# Fitting a nanobody to the helices and loops of an HSF-type domain

The site on this target, an HSF-type DNA-binding domain-containing protein from birds (Neognathae), poses a mixed chemical problem. Acidic side chains that need polar partners lie beside a helical face of alanine and tryptophan, and one nanobody surface has to suit both. All structures and binding outcomes here are computer predictions, not measurements.

Target sequence: MREVPALPRGPAAPAAPSPVPGFLAKLWALLEDPDSDDVICWSRNGENFCILDEQRFAKELLPKYFKHNNISSFIRQLNMYGFRKVIALENGIITAEKSSVIEFQHPFFKQGKAHLLENIKRKV

Starting nanobody: QVQLQESGGGLVQPGGSLRLSCAASGRISSDYTASWFRQAPGKEREFVAVASEGGYVTFYADSVQGRFTVSRDDAKNTVYLQMNSLKPEDTAVYYCAIRNYTYYGGSYHYWGQGTQVTVSS

The two are predicted to dock like this:
Amino acid sequence: MREVPALPRGPAAPAAPSPVPGFLAKLWALLEDPDSDDVICWSRNGENFCILDEQRFAKELLPKYFKHNNISSFIRQLNMYGFRKVIALENGIITAEKSSVIEFQHPFFKQGKAHLLENIKRKV
Amino acid sequence: QVQLQESGGGLVQPGGSLRLSCAASGRISSDYTASWFRQAPGKEREFVAVASEGGYVTFYADSVQGRFTVSRDDAKNTVYLQMNSLKPEDTAVYYCAIRNYTYYGGSYHYWGQGTQVTVSS
């Protein structure tokens, strides 16, 4: 049995596409895992993702996908890839850390649009 | 609704290979995400592999990385798991799962019935 290469060859086949960084592939896999939806999920419109339960996320999901339980390290990686925390405004004033839900956004990280992930670059 | 049927399981010796298939029937969009999970007796179900639409993202559990390959044939609405260099630790019921997206936002999850893989001399 032969292991299949990443891309099959054909007439005038293009070069293999750039690999998605491991951090992004893991995050995508985590969000697409149906057993994770009560801890981390896409927002209703699929534009953002939400961590619904920080403690369970760090204890149950981070070890499975990222081999650590450190949410600060996970958030640092999000920042390095250009994700932005979605900030809630209350009465026109930013109210830091009042939500139990942590929400992140990136223009190229959207539900059902895995083809966009190749556009996400790690900051230097 | 979507129905999933796994096939290709069986008994194989250590070091052997199997190819699992998951045939989807019913209404399914081309942008679905397909995953494989497995569950050994007395253990929690664990993630094995995932493939996004178009294969743009694939990801594998560390325990199978380099030995298993997930692939899709969208013309047949079929997902595959090629399992090489099988070990006794790979013995489990293997399940395919599909996250199918709706036009109005949200998604539905569908699970197959599972196929048994046994790696034993």

Numbering is sequential along each chain, not an antibody scheme. Each mutant is compared with the reference, the best design so far, which is initially the starting nanobody.

## CDR2 and the patch around the target's Trp28

The first mutant is Y56L+S107H. The binder's Tyr56, in the CDR2 loop, rests against the target's Ala114 and His115, while Ser107 in CDR3 grazes target Gln111. The pair is strongly disfavored by the calculation, which finds no reliable bound arrangement. Losing the flat ring beside His115 may matter, but either replacement could be responsible.

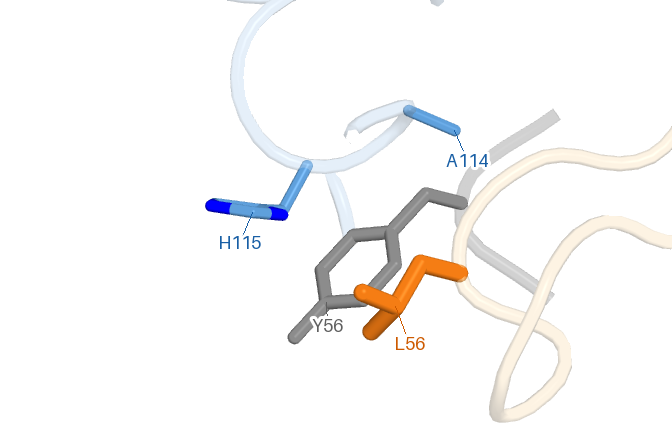
Y56L beside target Ala114 and His115, with the old side chain gray, the new one orange and target residues blue. Dashes in these pictures mark polar contacts in a single prediction; the description keeps to bonds found in a majority of the models.

E53S+G54S alters two CDR2 neighbors. Glu53 hydrogen-bonds to the backbone of target Ala114, and Gly54 has no lasting contact. This mutant is also heavily disfavored and cannot be placed with confidence. Serine may be too short to reach that backbone, or the loop may need glycine's flexibility.

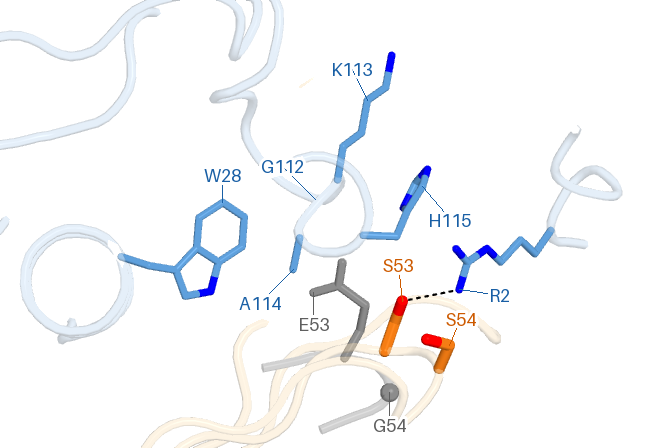
E53S+G54S near target Trp28, Lys113, Ala114 and His115.

In S52N+Y101F, the binder's Ser52 starts out brushing the target's Trp28 and Ala114. Tyr101, in CDR3, hydrogen-bonds to target Glu32 and lies against Gln111 and Gly112. The calculation strongly disfavors the combination and gives no dependable pose. Added bulk at 52 and a lost hydroxyl at 101 are both possible causes.

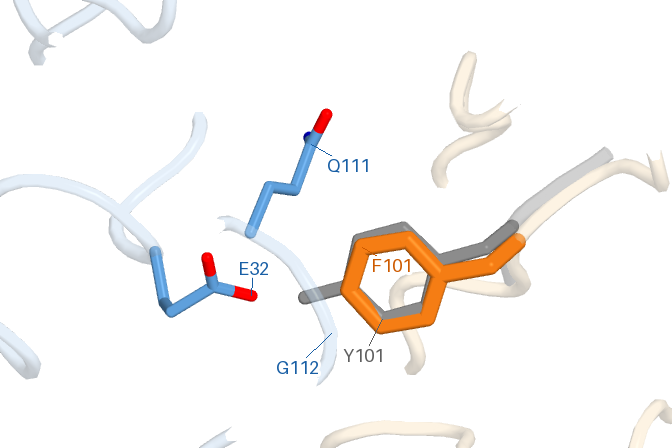
Y101F laid onto the reference pose, with target Glu32, Gln111 and Gly112.

S52W+F59D changes the same serine along with CDR2's Phe59, which covers the target's Lys26, Ala29 and Tyr65. It is disfavored by a wide margin, with no convincing complex. Tryptophan could crowd position 52, and aspartate would bring a charge onto a largely nonpolar surface.

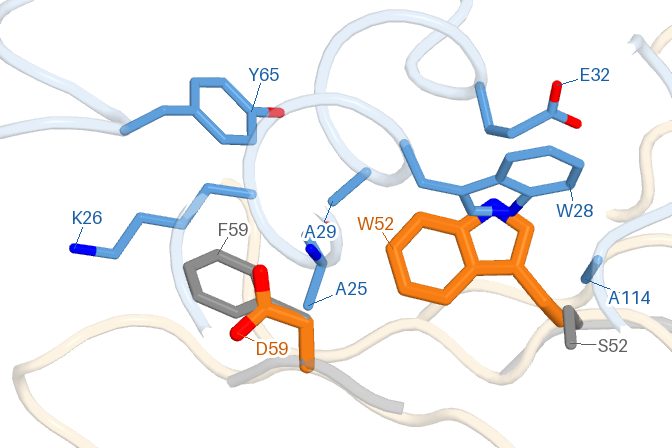
S52W+F59D laid onto the reference pose, with target Lys26, Trp28, Ala29 and Tyr65.

S52G+S107M replaces two binder serines that only skim the target, the first at Trp28 and Ala114 and the second at Gln111. The result is sharply disfavored, and its placement is uncertain. Such faint original contacts do not explain so large a loss.

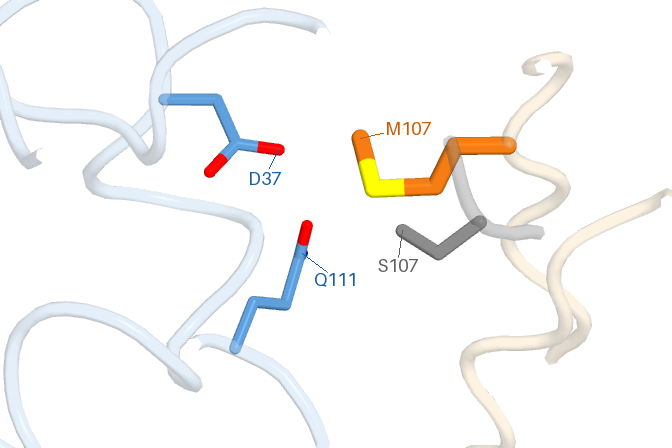
S107M near target Asp37 and Gln111.

## CDR3 and the acidic stretch

S52R+R99K pairs another replacement beside the target's Trp28 with one in CDR3. There, Arg99 forms salt bridges with target Glu32 and Asp37 and hydrogen-bonds to the Glu32 backbone. The mutant is strongly disfavored and has no trustworthy pose. Lysine keeps the charge but lacks arginine's broad array of hydrogen-bond donors, though the large residue at 52 could equally be the cause.

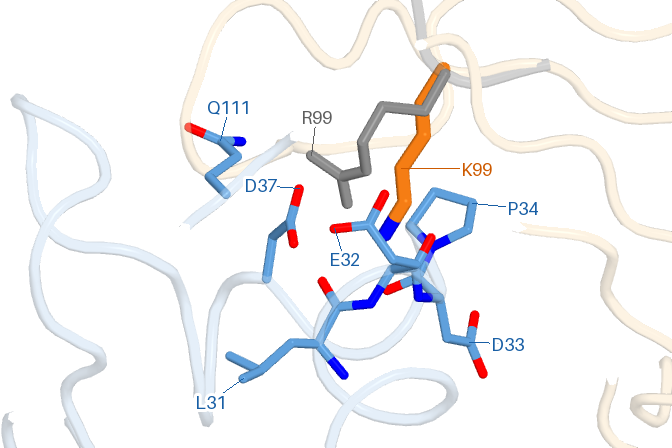
R99K laid onto the reference pose, with target Glu32 and Asp37.

R99S+Y101L replaces the binder's arginine and tyrosine that both bond to target Glu32. The calculation disfavors it, though less severely than the earlier mutants. No clear pose emerges, plausibly because the acidic stretch loses polar partners.

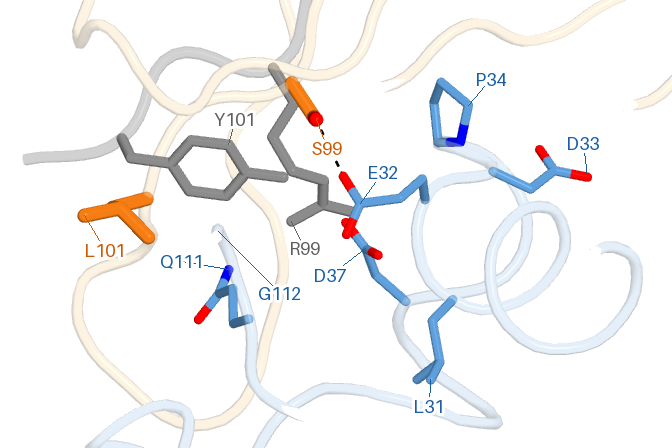
R99S+Y101L with target Glu32, Asp37, Gln111 and Gly112.

R99H changes only the arginine that spans the target's Glu32 and Asp37. On its own it is heavily disfavored, leaving no reliable complex. Histidine is shorter and mostly neutral, which suggests that this position needs both reach and positive charge.

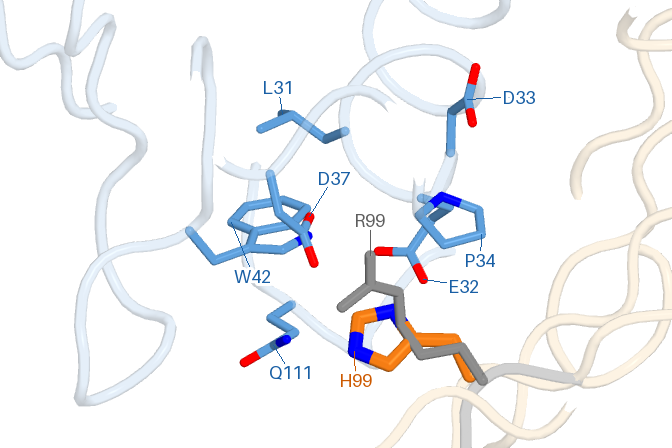
R99H among target Glu32, Pro34, Asp37 and Trp42.

Y56T+R99W exchanges that arginine together with the binder tyrosine lying on target Ala114 and His115. Again the calculation strongly disfavors the mutant and cannot settle its position. Tryptophan offers size but no salt bridges, and the smaller residue at 56 may add to the loss.

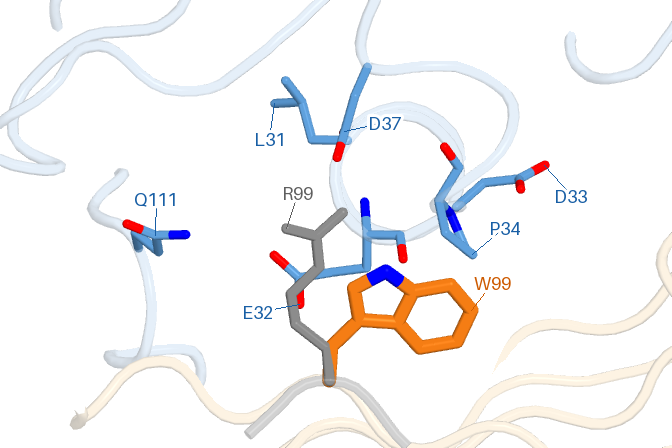
R99W laid onto the reference pose, with target Glu32, Pro34 and Asp37.

## The helical face and its flanking loops

F59V+Y101F trims two binder aromatics: Phe59, over the target's Lys26, Ala29 and Tyr65, and Tyr101, which meets its Glu32, Gln111 and Gly112. This mutant is favored by the calculation and becomes the reference. Val59 sits against target Ala25, Trp28 and Ala29, while Phe101 keeps Gln111 but gives up the hydrogen bond.

Nearby, the binder's Phe47 reaches target Tyr65 and its Val50 reaches Trp28, although its Tyr56 and Val57 lose contact with Ala114 and Ala25, respectively. A compact valine may let the helix settle more snugly, but neither replacement is tested alone. Since Phe101 is tolerated here, S52N becomes the likelier problem in S52N+Y101F.

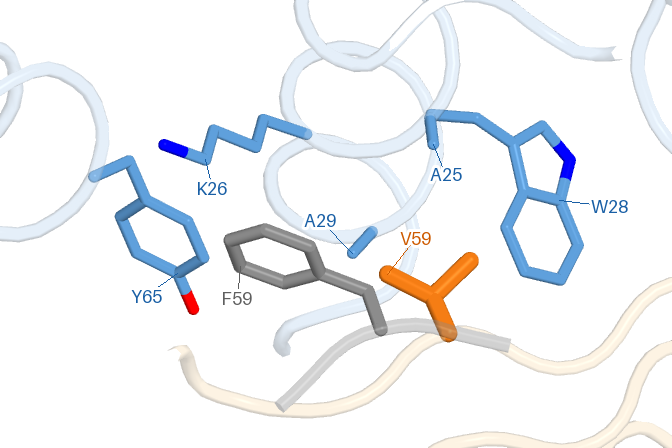
F59V with target Ala25, Lys26, Trp28, Ala29 and Tyr65.

V57L lengthens a CDR2 side chain that now touches target Ala114. The calculation strongly favors it, and it is carried forward. Leu57 keeps Ala114 and extends to the target's Val20 and Trp28, while the binder's Val50 and Ser52 ease away from that tryptophan. The extra carbon probably fills a hydrophobic space beyond valine's reach.

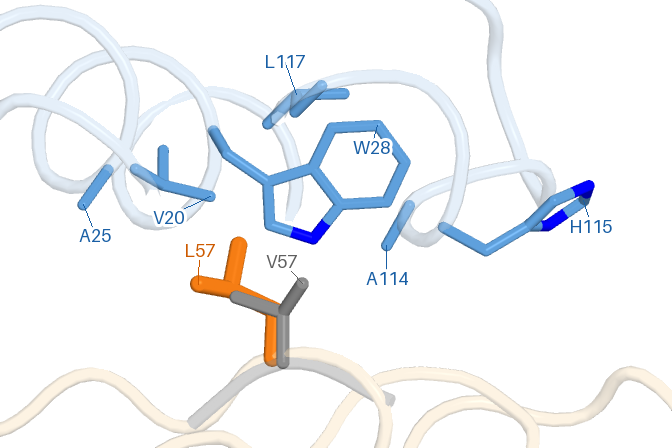
V57L with target Val20, Trp28, Ala114 and Leu117.

S52N+F101S changes the binder serine that grazes target Trp28 and Ala114, and the phenylalanine resting on target Gln111. It is heavily disfavored, with no credible pose. Asparagine at 52 is again a suspect, though removing the ring at 101 could also cost packing.

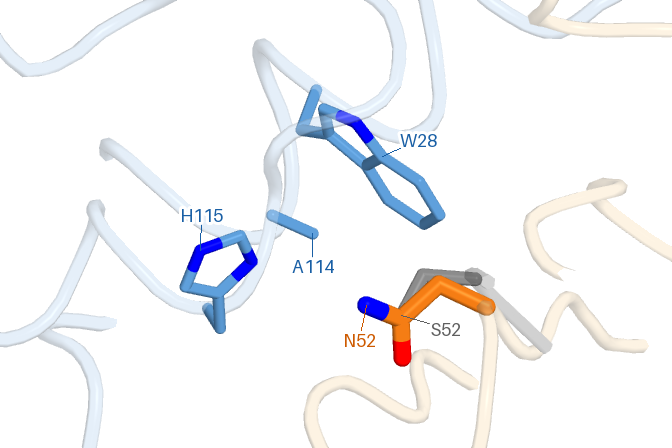
S52N near target Trp28, Ala114 and His115.

T33S+Y104G involves CDR1's Thr33, which touches and hydrogen-bonds to target Glu32, and CDR3's Tyr104, which just reaches target Arg44. The pair is favored, and both replacements join the reference. Ser33 preserves the Glu32 interactions, and Gly104 makes no persistent contact.

Elsewhere, binder Ser52 regains target Trp28, and binder Ser107 hydrogen-bonds to target Gln111. The binder's Arg99 moves its hydrogen bond from the backbone of target Leu31 to that of Glu32 and loses its Glu32 salt bridge. Smaller side chains may let the loops seat better, but their contributions cannot be separated.

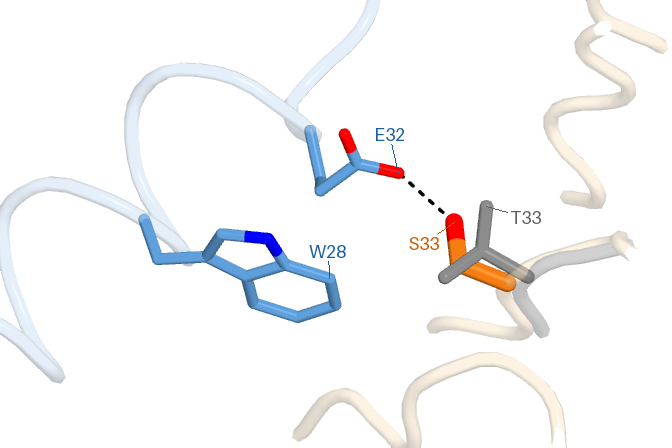
T33S beside target Trp28 and Glu32.

## The center and rim of the interface

S52D acts alone on the binder serine now packed against target Trp28. The calculation strongly disfavors it. Asp52 touches both Trp28 and Ala114, but the pose shifts. Binder Glu53 loses its hydrogen bonds to the backbone of target Lys113 and Ala114, while binder Gly106 gains a backbone bond to target Arg44. Accommodating a larger, charged group seems to dislodge CDR2.

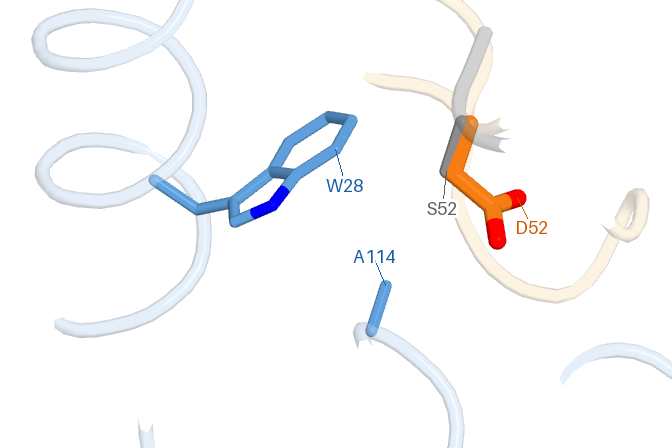
S52D with target Trp28 and Ala114.

Y103F removes the hydroxyl from a CDR3 tyrosine that lightly brushes the target's Asn45 and Glu47. The calculation is essentially indifferent, so the reference keeps tyrosine. Phe103 has no stable contact, consistent with a rim position where the hydroxyl contributes little.

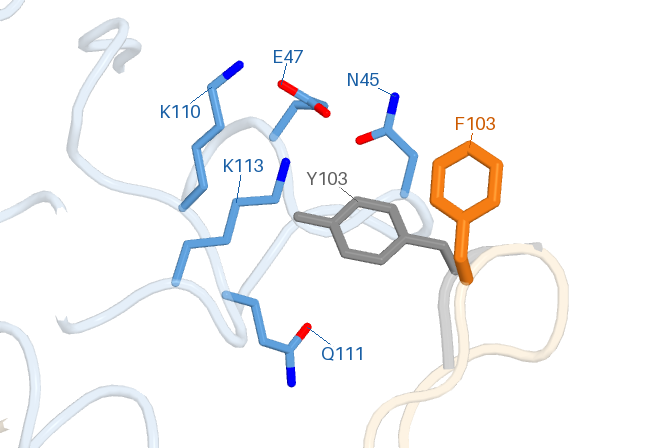
Y103F near target Asn45 and Glu47.

S52M+F101Y enlarges the binder serine on target Trp28 and restores the hydroxyl to binder Phe101, which now lies against the target's Asn45, Gly46 and Gln111. The mutant is disfavored by a large margin. Yet Met52 touches target Trp28, Glu32 and Ala114, Tyr101 recovers its hydrogen bond to Glu32, and binder Arg99 regains its salt bridge there. These contacts do not explain the loss, though crowding at 52 would fit the earlier results.

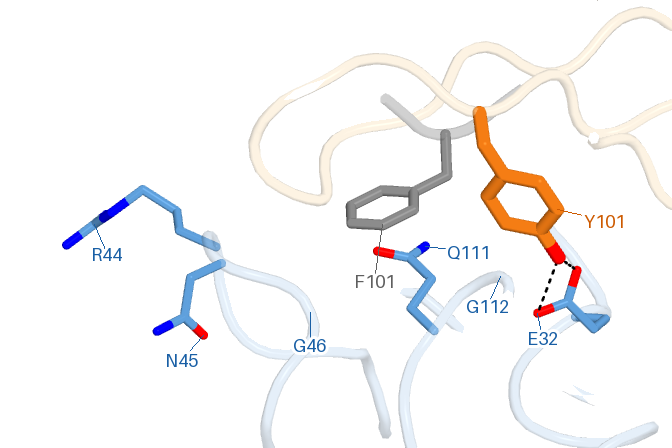
F101Y with target Glu32, Asn45, Gly46, Gln111 and Gly112.

S52G, this time alone, removes the binder's serine side chain from beside target Trp28. It too is strongly disfavored. Gly52 scarcely reaches the tryptophan, although binder Val59 picks up that contact and binder Glu53 meets target Lys113. With both smaller and larger residues faring poorly, serine probably offers a close fit or supports the loop's shape.

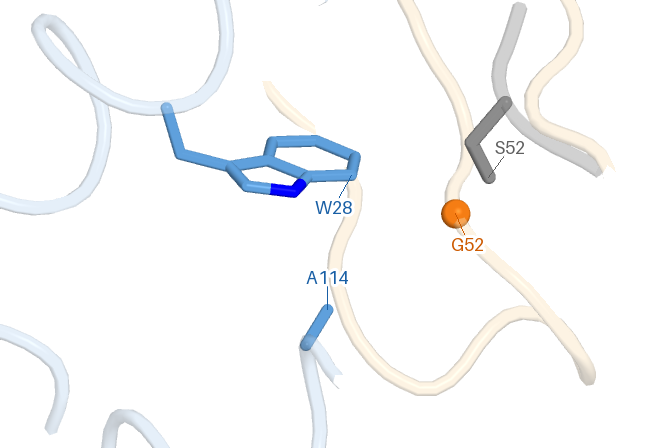
S52G with target Trp28 and Ala114.

L57V+V59F returns two CDR2 positions to their starting residues. In the reference, Leu57 contacts the target's Val20 and Trp28, and Val59 its Ala25 and Ala29. The calculation heavily disfavors the reversal. The pose shifts, leaving Val57 on target Leu117 and Phe59 on Ala25, Lys26 and Ala29. Binder Arg99 regains its salt bridge to target Glu32, but framework Phe47 and Trp111 lose target Tyr65 and Asp35, respectively. The helix appears to suit a longer side chain at 57 with a compact one at 59.

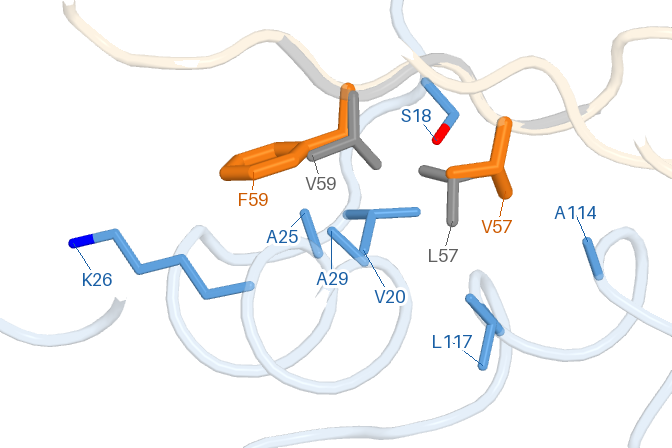
L57V+V59F with the old binder laid onto the new pose, showing target Val20, Ala25, Lys26, Ala29 and Leu117.

## The interface as a whole

The best design carries T33S+V57L+F59V+Y101F+Y104G. It is strongly favored over the start, and its interface is predicted with confidence.

Final sequence: QVQLQESGGGLVQPGGSLRLSCAASGRISSDYSASWFRQAPGKEREFVAVASEGGYLTVYADSVQGRFTVSRDDAKNTVYLQMNSLKPEDTAVYYCAIRNFTYGGGSYHYWGQGTQVTVSS

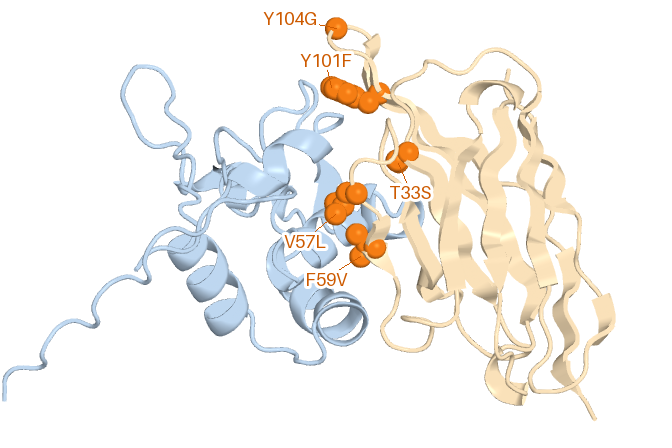
The final complex, with the target pale blue, the binder pale orange and side chains that differ from the start as orange spheres.

On the helical face, the predictions favor aliphatic side chains of matched size. Leucine at binder position 57, reaching target Val20 and Trp28, is the clearest single gain, and it works alongside valine at 59. The binder's Ser52 is preferred over every alternative tried, with Glu53 next to it holding the target backbone at Lys113 and Ala114.

At the acidic stretch, they favor arginine at binder position 99, linking target Asp37 to the Glu32 backbone. A small hydroxyl residue at 33, phenylalanine at 101 and glycine at 104 also suit the binder, though each is supported only as part of a pair. The framework completes the modelled interface, with Phe37 and Trp111 on target Pro34 and Arg45 paired with target Asp35.

The predictions argue against resizing or charging binder position 52, replacing Arg99, or restoring valine at 57 together with phenylalanine at 59. Extra contacts alone are a poor guide here, since a mutant can gain them and still be predicted to bind much more weakly.